# Minibinder design against an N-acetyltransferase domain

The target is an N-acetyltransferase domain-containing protein, and the starting design is a 77-residue minibinder with three helices.

Target sequence: MKIIKLANHPELREQAVMWFSDQWEIPVEAYRDSIQTSIEQPQGIPQWYVILNEQQQIIAGAGVIDNDFHERKDLSPNLCALFVEETYRKRNIAKQLLDFVRVEMKNLGFEKLYLVTDQDDFYEKCGWTFLTKVTEDEGQLIKMYVADTL

Starting binder sequence: MSEEVKKLYEKYKKALEEVAERNGKEESYKKTVKELEKAAKSGEKGLSDEEVKKALFKIFKTAALRFAAQAMRSAQQ

Co-folded model of the target and the binder:
């Protein structure tokens, strides 16, 4: 298993674009644009990460963007799009990816990393702390968690 | 409105409708279509076709991701 910073691997862009798009049936152009931005600005936001198995297949991924569609623009950057393939779940892969991203964000000069979620306990078990509720752009309240970068 | 702009507007409108239906964002879709239409007509206010296409893409990309954001936060890990 190998964690990949896509900004350093333009040869994996299209594979990652297809993988992220397939999870949510979101048009490929949206992910291609964001991943391409990370390749062009590798010391900034956004950043995108995937995990490859021994067969070079993507089995997990996550992104970091300036804002995950909520009104608190000052609580940035935001982890988003965390997904682990079903057959790879319950192996602590999500926590490993979350911790890797926290190290990456410190290397970029951030002290905090934020996320919004409907889940109650998972992120606390991963070392994140509930911060506040925020209003998402679509109008609903959602929980926001914060973690120190590592 | 150029033929390229019209074709792109129709493409993005259709794609956003599908994302909105899947994610229960039909009211937000209606608002976004108005934004797309305004951007598609902005050549009448002096924007070049390239500027219009970029505006359309920005609205399209942002809305597609916004409509699906809640589902993405609920994914299993």
């Amino acid at each position: 298993m190998k964690i990949i910073k896509l900004a350093n691997h333009p040869e994996l862009r299209e594979q990652a674009v297809m993988w992220f798009s397939d999870q949510w049936e979101i048009p490929v152009e949206a992910y291609r644009d964001s991943i391409q931005t990370s390749i062009e600005q590798p010391q900034g936001i956004p950043q995108w990460y995937v995990i490859l198995n021994e067969q070079q297949q993507i089995i997990a991924g996550a992104g970091v963007i300036d804002n995950d569609f909520h009104e608190r623009k000052d609580l940035s950057p935001n982890l988003c799009a965390l997904f682990v393939e079903e057959t790879y779940r319950k192996r602590n892969i999500a926590k490993q990816l979350l911790d890797f991203v926290r190290v990456e964000m410190k290397n970029l000069g951030f002290e905090k990393l934020y996320l919004v979620t409907d889940q109650d306990d998972f992120y606390e078990k991963c070392g994140w702390t509930f911060l506040t509720k925020v209003t998402e752009d679509e109008g609903q309240l959602i929980k926001m968690y914060v973690a120190d970068t590592l | 409105m150029s033929e390229e702009v019209k074709k792109l507007y129709e493409k993005y409108k259709k794609a956003l409708e599908e994302v909105a239906e899947r994610n229960g964002k039909e009211e937000s879709y209606k608002k976004t279509v108005k934004e797309l239409e305004k951007a598609a007509k902005s050549g009448e206010k002096g924007l070049s076709d390239e500027e219009v296409k970029k505006a359309l893409f920005k609205i399209f990309k942002t809305a597609a991701l916004r409509f699906a954001a809640q589902a993405m936060r609920s994914a299993q890990q």

The target's site mixes hydrophobic residues (Trp24, Ile26, Pro27, Phe69, Phe122) with acidic ones (Glu25, Glu29, Asp33, Asp68, Glu136, Asp137, Glu138). The binder meets it mainly through helix 3 and the tail beyond. Below, target residues are identified as such, and all others belong to the binder.

Each step mutates the parent sequence, the best design so far. All structures and binding changes are computed predictions, not measurements.

## Step 1: p.Ala71Phe and p.Arg73Glu

If the binder undergoes p.Ala71Phe and p.Arg73Glu, its complex is predicted to form far less readily. Arg73 in helix 3 forms salt bridges with target Asp68 and Glu136, which would probably repel glutamate. Ala71 only grazes target Trp24, where phenylalanine may not fit. The variant cannot be placed reliably and is dropped.

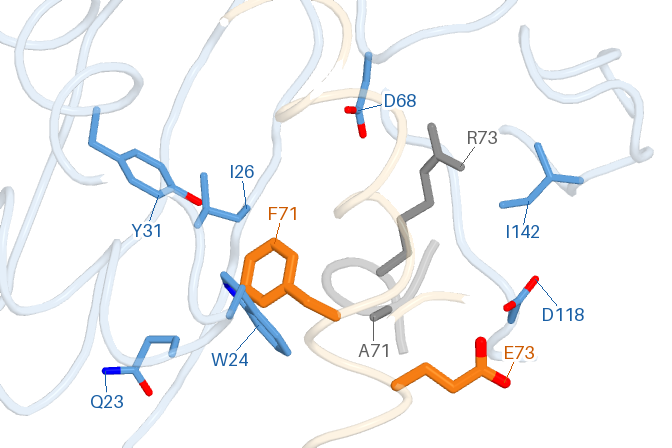
Mutations p.Arg73Glu and p.Ala71Phe overlaid on the parent pose, with old side chains gray, new ones orange and target residues, including Trp24 and Asp68, blue. Here and below, any dashes link polar atoms that lie close in one sampled model; the text follows the consensus of the predictions, so the two can differ.

## Step 2: p.Phe60Met and p.Lys61Leu

Introduced together, p.Phe60Met and p.Lys61Leu severely compromise predicted affinity and are discarded. In the parent's helix 3, Phe60 rests on target Pro27 and Lys61 pairs with target Asp33. Losing the ring or the charge could matter, but no dependable pose emerges to distinguish them.

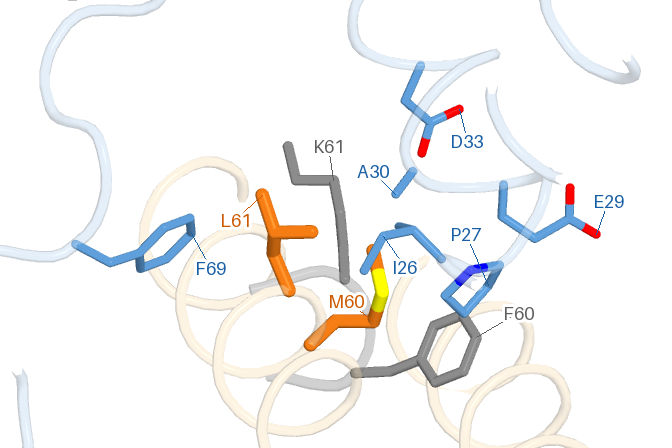
Mutations p.Lys61Leu and p.Phe60Met beside target Pro27, Ala30 and Asp33.

## Step 3: p.Phe60Met and p.Arg66Gly

The pair p.Phe60Met and p.Arg66Gly is expected to make a much looser binder, so the parent stays. Arg66 lies against target Phe69 and Asp137 and pairs with target Glu138. Glycine removes that side chain and may destabilize helix 3, while Phe60 again loses its ring. The new contacts are uncertain.

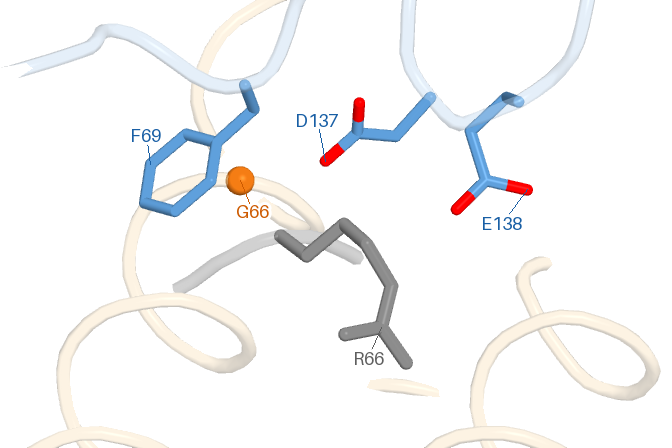
Mutation p.Arg66Gly with target Phe69, Asp137 and Glu138.

## Step 4: p.Lys61Ile and p.Arg66Val

For p.Lys61Ile with p.Arg66Val, the prediction is a far worse binder, and neither is kept. No convincing pose is found. Hydrophobic side chains cannot replace the salt bridges to target Asp33 and Glu138, though the two losses need not matter equally.

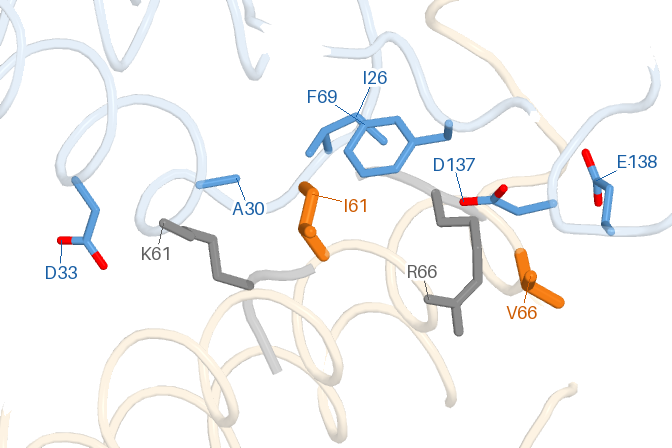
Mutations p.Lys61Ile and p.Arg66Val near target Asp33, Phe69 and Glu138.

## Step 5: p.Lys61Ile and p.Gln77Val

The computed outcome of p.Lys61Ile and p.Gln77Val for target engagement is a large improvement. Ile61 trades the salt bridge for packing against target Glu29, Ala30 and Asp33. At the tail's tip, Gln77 touches only target Phe122, whereas Val77 also reaches target Leu82, Val84 and Ala94. Gln76 gains a backbone hydrogen bond with target Val84, and Ala75 leaves target Trp24.

Filling a hydrophobic pocket plausibly anchors the tail, although neither mutation is tested alone. Both enter the parent sequence.

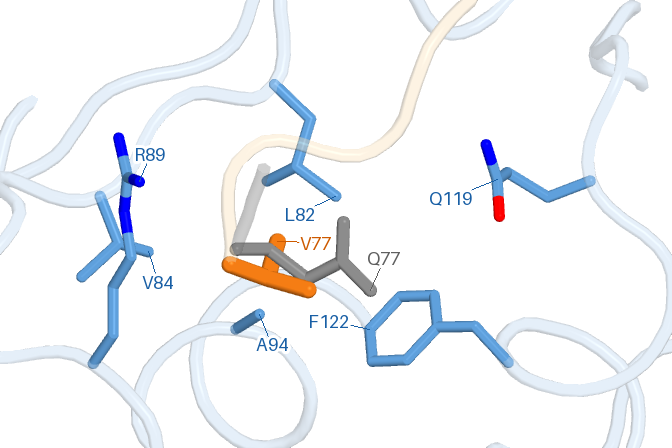
Mutation p.Gln77Val among target Leu82, Val84, Ala94 and Phe122.

## Step 6: p.Ala69Val, p.Ala71Leu and p.Ala75Met

With p.Ala69Val, p.Ala71Leu and p.Ala75Met, the complex is expected to form much less readily. Val69 still meets target Phe69, Leu71 contacts target Trp24 more fully, and position 75 exchanges target Gln119 for target Leu82, Phe122 and Tyr123. The added packing does not explain the loss. The alanines stay.

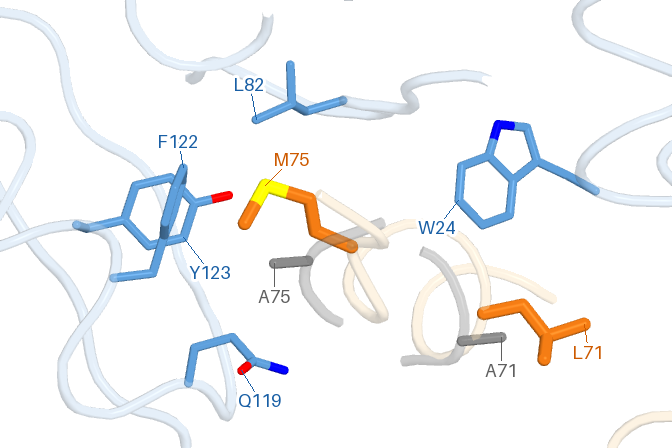
Mutations p.Ala75Met and p.Ala71Leu with target Trp24, Leu82, Phe122 and Tyr123.

## Step 7: p.Gln70Glu and p.Val77Tyr

Introducing p.Gln70Glu and p.Val77Tyr sharply lowers modelled affinity and leaves the pose unresolved. Gln70 hydrogen-bonds to target Gln140, and glutamate would bring negative charge to an acidic region. Tyrosine may also be too large for the pocket holding Val77. Neither is retained.

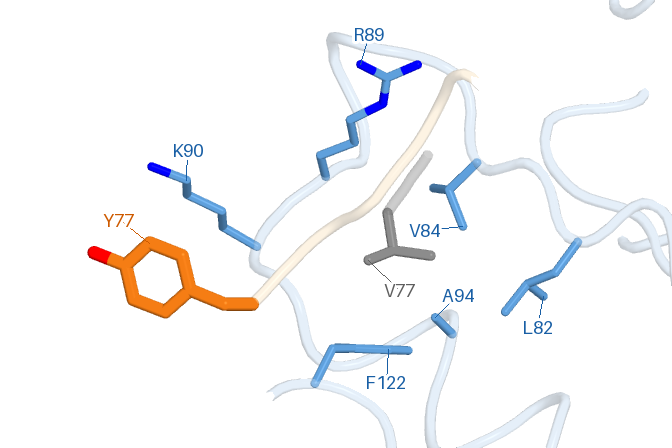
Mutation p.Val77Tyr overlaid on the parent pose near target Leu82, Val84, Ala94 and Phe122.

## Step 8: p.Phe57Arg and p.Arg73Lys

Together, p.Phe57Arg and p.Arg73Lys are predicted to make the binder far looser and are rejected. Position 57 in helix 3 swaps packing against target Asp33 for a salt bridge. Lys73 still pairs with target Glu136 but loses the salt bridge to target Asp68, suggesting that lysine cannot span both acids as arginine's broader head does.

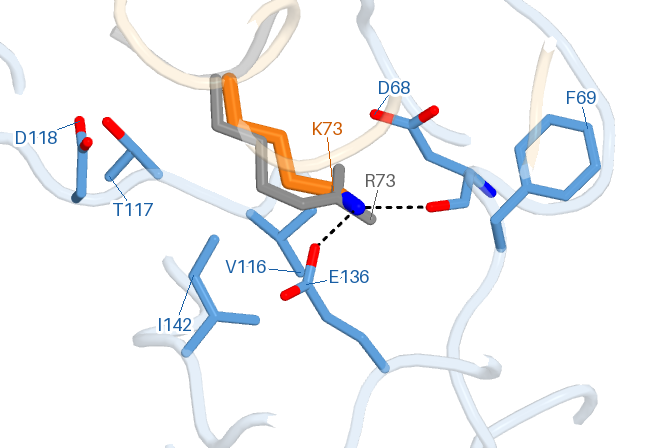
Mutation p.Arg73Lys with target Asp68, Val116, Glu136 and Ile142.

## Step 9: p.Arg22Lys and p.Ala68Met

For p.Arg22Lys with p.Ala68Met, the expectation is a much worse binder. In helix 1, Lys22 keeps the salt bridge to target Glu25 but loses arginine's packing and hydrogen bond there. Met68, like alanine, touches target Ile26. Contacts with target Pro27 and Glu29 disappear elsewhere, perhaps because its bulk shifts the binder. The parent stands.

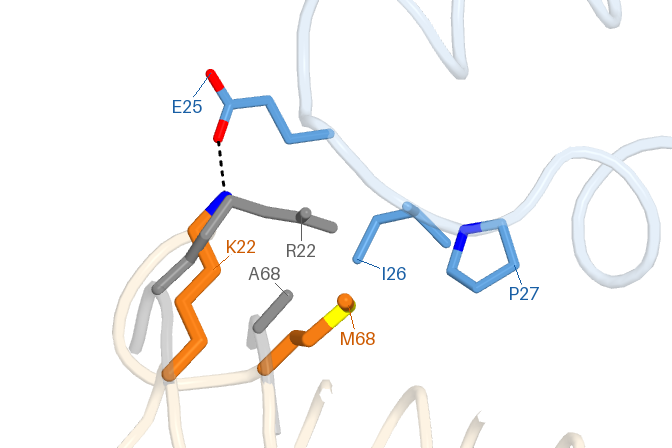
Mutations p.Arg22Lys and p.Ala68Met beside target Glu25, Ile26 and Pro27.

## Step 10: p.Arg73Lys and p.Val77Leu

The predicted outcome of p.Arg73Lys and p.Val77Leu is a large loss of engagement, with no trustworthy pose. Lysine may again miss the charge of target Asp68, and leucine may fit less well beside target Val84 and Phe122. Both conservative mutations are dropped.

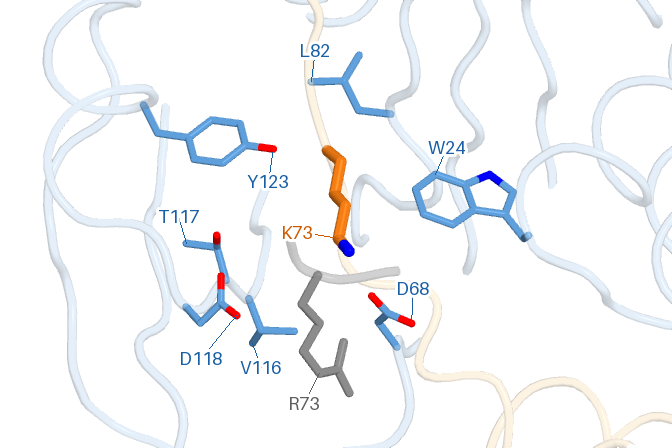
Mutation p.Arg73Lys overlaid on the parent pose near target Asp68, Val116 and Thr117.

## Step 11: p.Lys11Asn, p.Thr62Tyr and p.Ser74Lys

If the binder takes p.Lys11Asn, p.Thr62Tyr and p.Ser74Lys, its complex is predicted to form less readily. Asn11 loses helix 1's salt bridge to target Glu29, and Lys74 trades a hydrogen bond with target Asp118 for contact with target Gln119. Tyr62 improves on threonine's glancing contact with target Phe69 and hydrogen-bonds to target Asp137, apparently without compensating. None is kept.

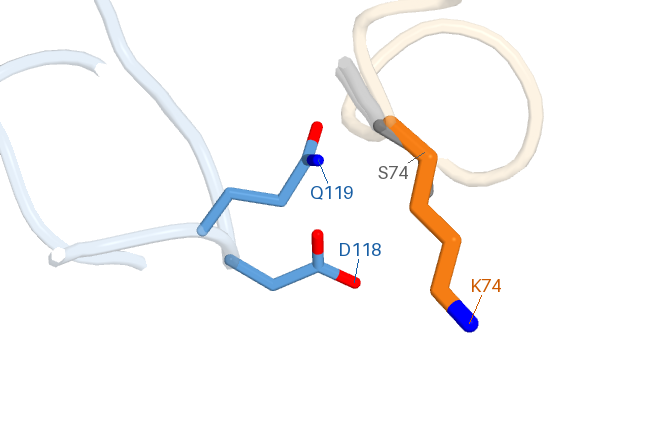
Mutation p.Ser74Lys beside target Asp118 and Gln119.

## Step 12: p.Ile61Glu, p.Phe67Lys and p.Ala68Val

Introduced together, p.Ile61Glu, p.Phe67Lys and p.Ala68Val greatly compromise computed affinity and are set aside. Glutamate would face likely repulsion from target Glu29 and Asp33, and valine might crowd target Ile26. Phe67 only brushes target Glu138 but could support the binder's fold. Without a reliable pose, these reasons remain tentative.

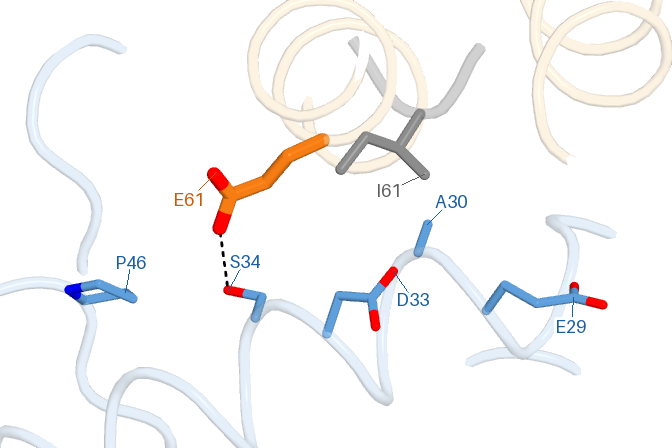
Mutation p.Ile61Glu with target Glu29, Ala30 and Asp33.

## Step 13: p.Val19Ala and p.Ser74Gly

The pair p.Val19Ala and p.Ser74Gly is expected to loosen binding greatly, so the parent remains. Shortening Val19 removes its contact with target Pro27. Gly74 lacks the hydrogen bond to target Asp118, as Lys74 does, and may also make the tail more flexible.

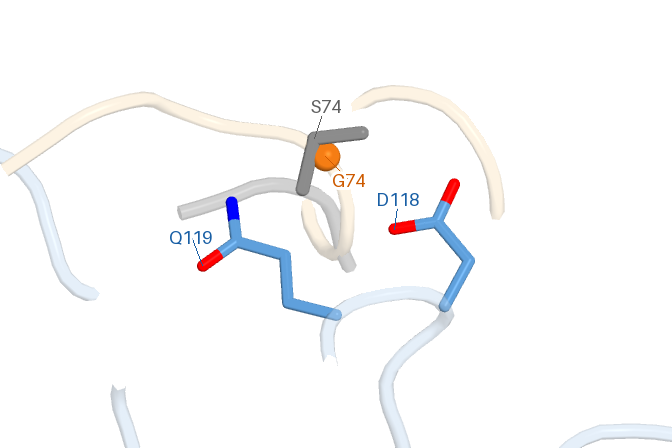
Mutation p.Ser74Gly near target Asp118 and Gln119.

## Step 14: p.Phe57His and p.Arg73Ala

For p.Phe57His with p.Arg73Ala, the prediction is a far worse binder. His57 hydrogen-bonds to target Asp33 but leaves target Glu29. Ala73 keeps only a backbone hydrogen bond to target Thr117, giving up the salt bridges and the packing against target Val116 and Ile142, probably the greater cost. Both are discarded.

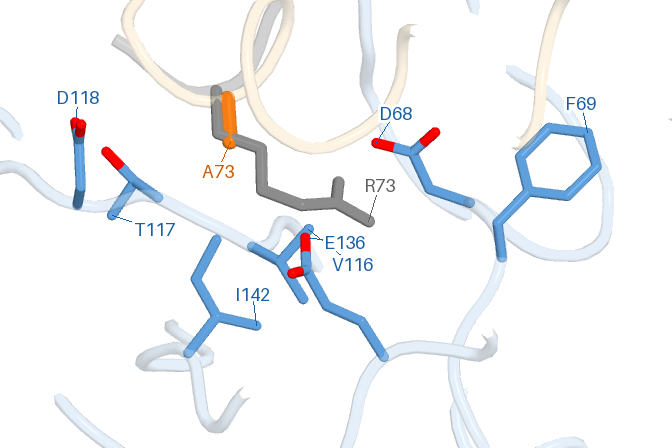
Mutation p.Arg73Ala among target Asp68, Val116, Thr117, Glu136 and Ile142.

## Step 15: p.Phe57Tyr and p.Arg66Phe

The modelled outcome of p.Phe57Tyr and p.Arg66Phe is a steep loss of engagement, with the binder's placement uncertain. Tyrosine adds only a hydroxyl near target Asp33, whereas phenylalanine removes the charge facing target Glu138. A ring beside target Phe69 seems a poor substitute. The parent is unchanged.

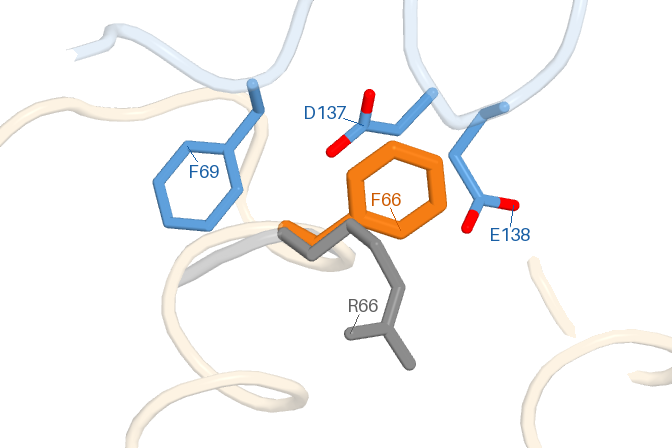
Mutation p.Arg66Phe overlaid on the parent pose with target Phe69, Asp137 and Glu138.

## Step 16: p.Lys25Gln and p.Arg66Ser

With p.Lys25Gln and p.Arg66Ser, the complex is expected to form far less readily. Lys25, in the loop after helix 1, and Arg66 both contact target Glu138, so neutralizing them probably weakens attraction to that acidic loop. The variant has no well-defined pose and is dropped.

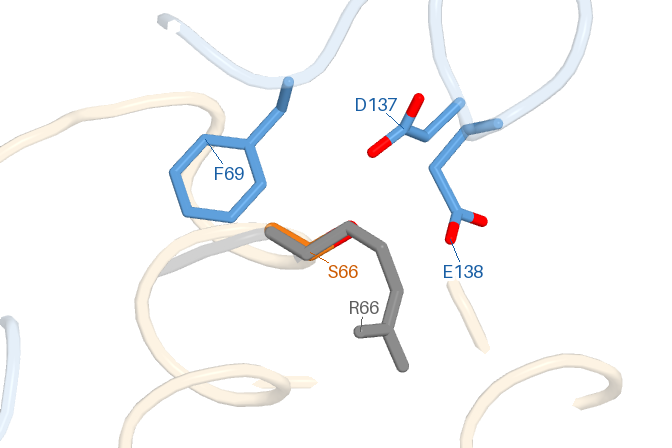
Mutation p.Arg66Ser overlaid on the parent pose beside target Phe69, Asp137 and Glu138.

## Step 17: p.Phe60Tyr and p.Leu65Phe

Introduced into helix 3, p.Phe60Tyr and p.Leu65Phe improve predicted affinity. Tyr60 preserves packing against target Pro27 and Glu29 and adds a hydrogen bond to the latter. Phe65 extends leucine's contacts with target Ala30 and Phe69 to target Ile26 and Tyr31, suggesting that a ring fills this hydrophobic patch better. Arg66 loses some packing, but both mutations join the parent sequence.

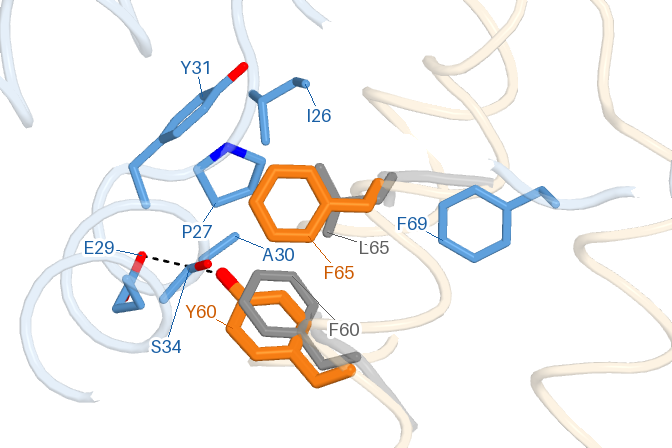
Mutations p.Leu65Phe and p.Phe60Tyr with target Ile26, Pro27, Glu29, Tyr31 and Phe69.

## Step 18: p.Asn23Phe, p.Ala68Gly and p.Met72Gln

Together, p.Asn23Phe, p.Ala68Gly and p.Met72Gln are predicted to make a tighter binder. Asn23 in helix 1 has no lasting target contact, whereas Phe23 lies against target Glu25 and Ile26. Gly68 largely withdraws from that isoleucine, possibly making room. Gln72 keeps methionine's contacts with target Trp24 and Ala81 and adds a hydrogen bond to target Tyr31. Their contributions cannot be separated, and all are carried forward.

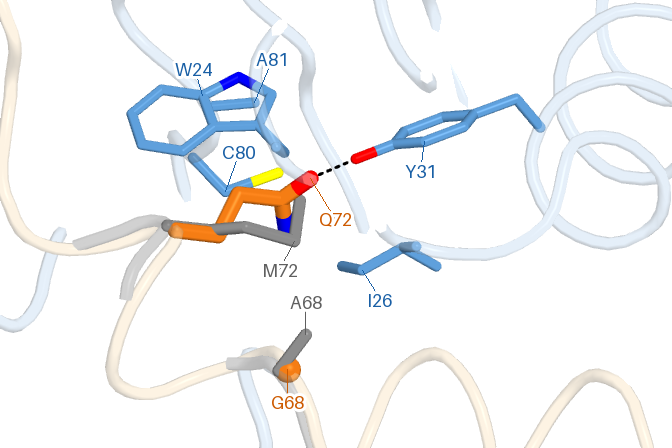
Mutations p.Met72Gln and p.Ala68Gly near target Trp24, Ile26, Tyr31 and Ala81.

## Step 19: p.Phe57His and p.Ala69Ser

For p.Phe57His with p.Ala69Ser, the prediction is a roughly neutral change, and the parent is retained. His57 replaces packing against target Asp33 with a hydrogen bond, and Ser69 still touches target Phe69. Arg66 gains a salt bridge to target Glu138 while Lys58 loses one to target Asp33, so the shifts may cancel. This apparent tolerance of histidine further implicates p.Arg73Ala in step 14.

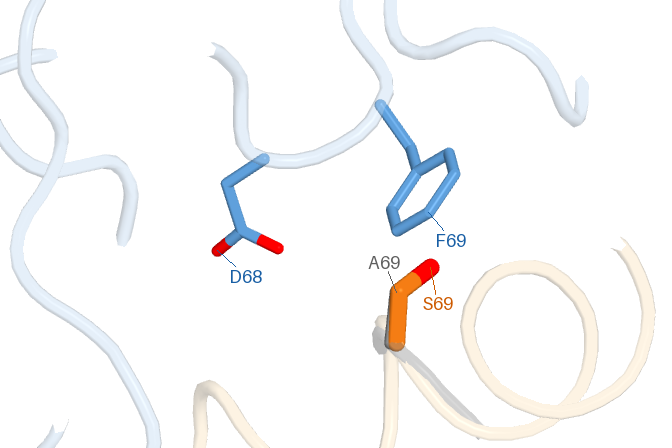
Mutation p.Ala69Ser beside target Asp68 and Phe69.

## The resulting design

The best design comes from step 18 and is predicted to bind far better than the start. It carries p.Asn23Phe, p.Phe60Tyr, p.Lys61Ile, p.Leu65Phe, p.Ala68Gly, p.Met72Gln and p.Gln77Val.

Final sequence: MSEEVKKLYEKYKKALEEVAERFGKEESYKKTVKELEKAAKSGEKGLSDEEVKKALFKIYITAAFRFGAQAQRSAQV

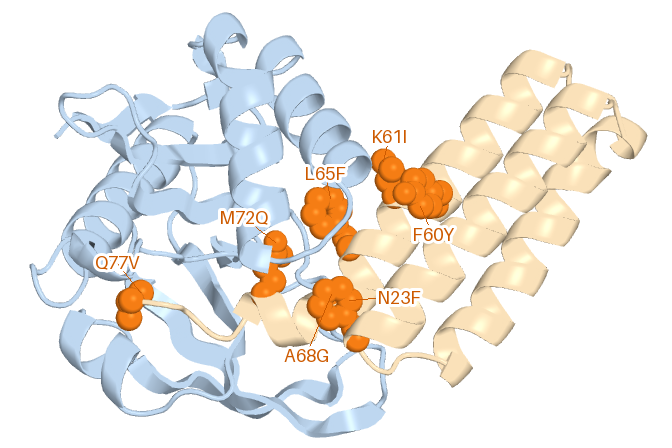
The final complex, with the target pale blue, the binder pale orange and side chains that differ from the start as orange spheres.

## What this target wants

Because every step combines mutations, preferences at single positions are inferences. The predictions favor arginine against the target's acidic loops: Arg73 at target Asp68 and Glu136, Arg66 near target Asp137 and Glu138 and, on thinner evidence, Arg22 at target Glu25. Every variant replacing Arg66 or Arg73 fares far worse, even with lysine at 73.

They also favor well-fitted packing: Val77 in the pocket of target Leu82, Val84, Ala94 and Phe122, Ile61 against target Ala30, and Phe23 and Phe65 around target Ile26. Tyr60 and Gln72 combine packing with hydrogen bonds to target Glu29 and Tyr31, respectively, while the backbone of Gln76 pairs with target Leu82 and Val84.

The predictions disfavor variants with acids at binder positions 61, 70 or 73, larger side chains at 68, 71, 75 or 77, or replacements for Ser74. On this target, extra contact is a poor guide unless size and charge also suit the site.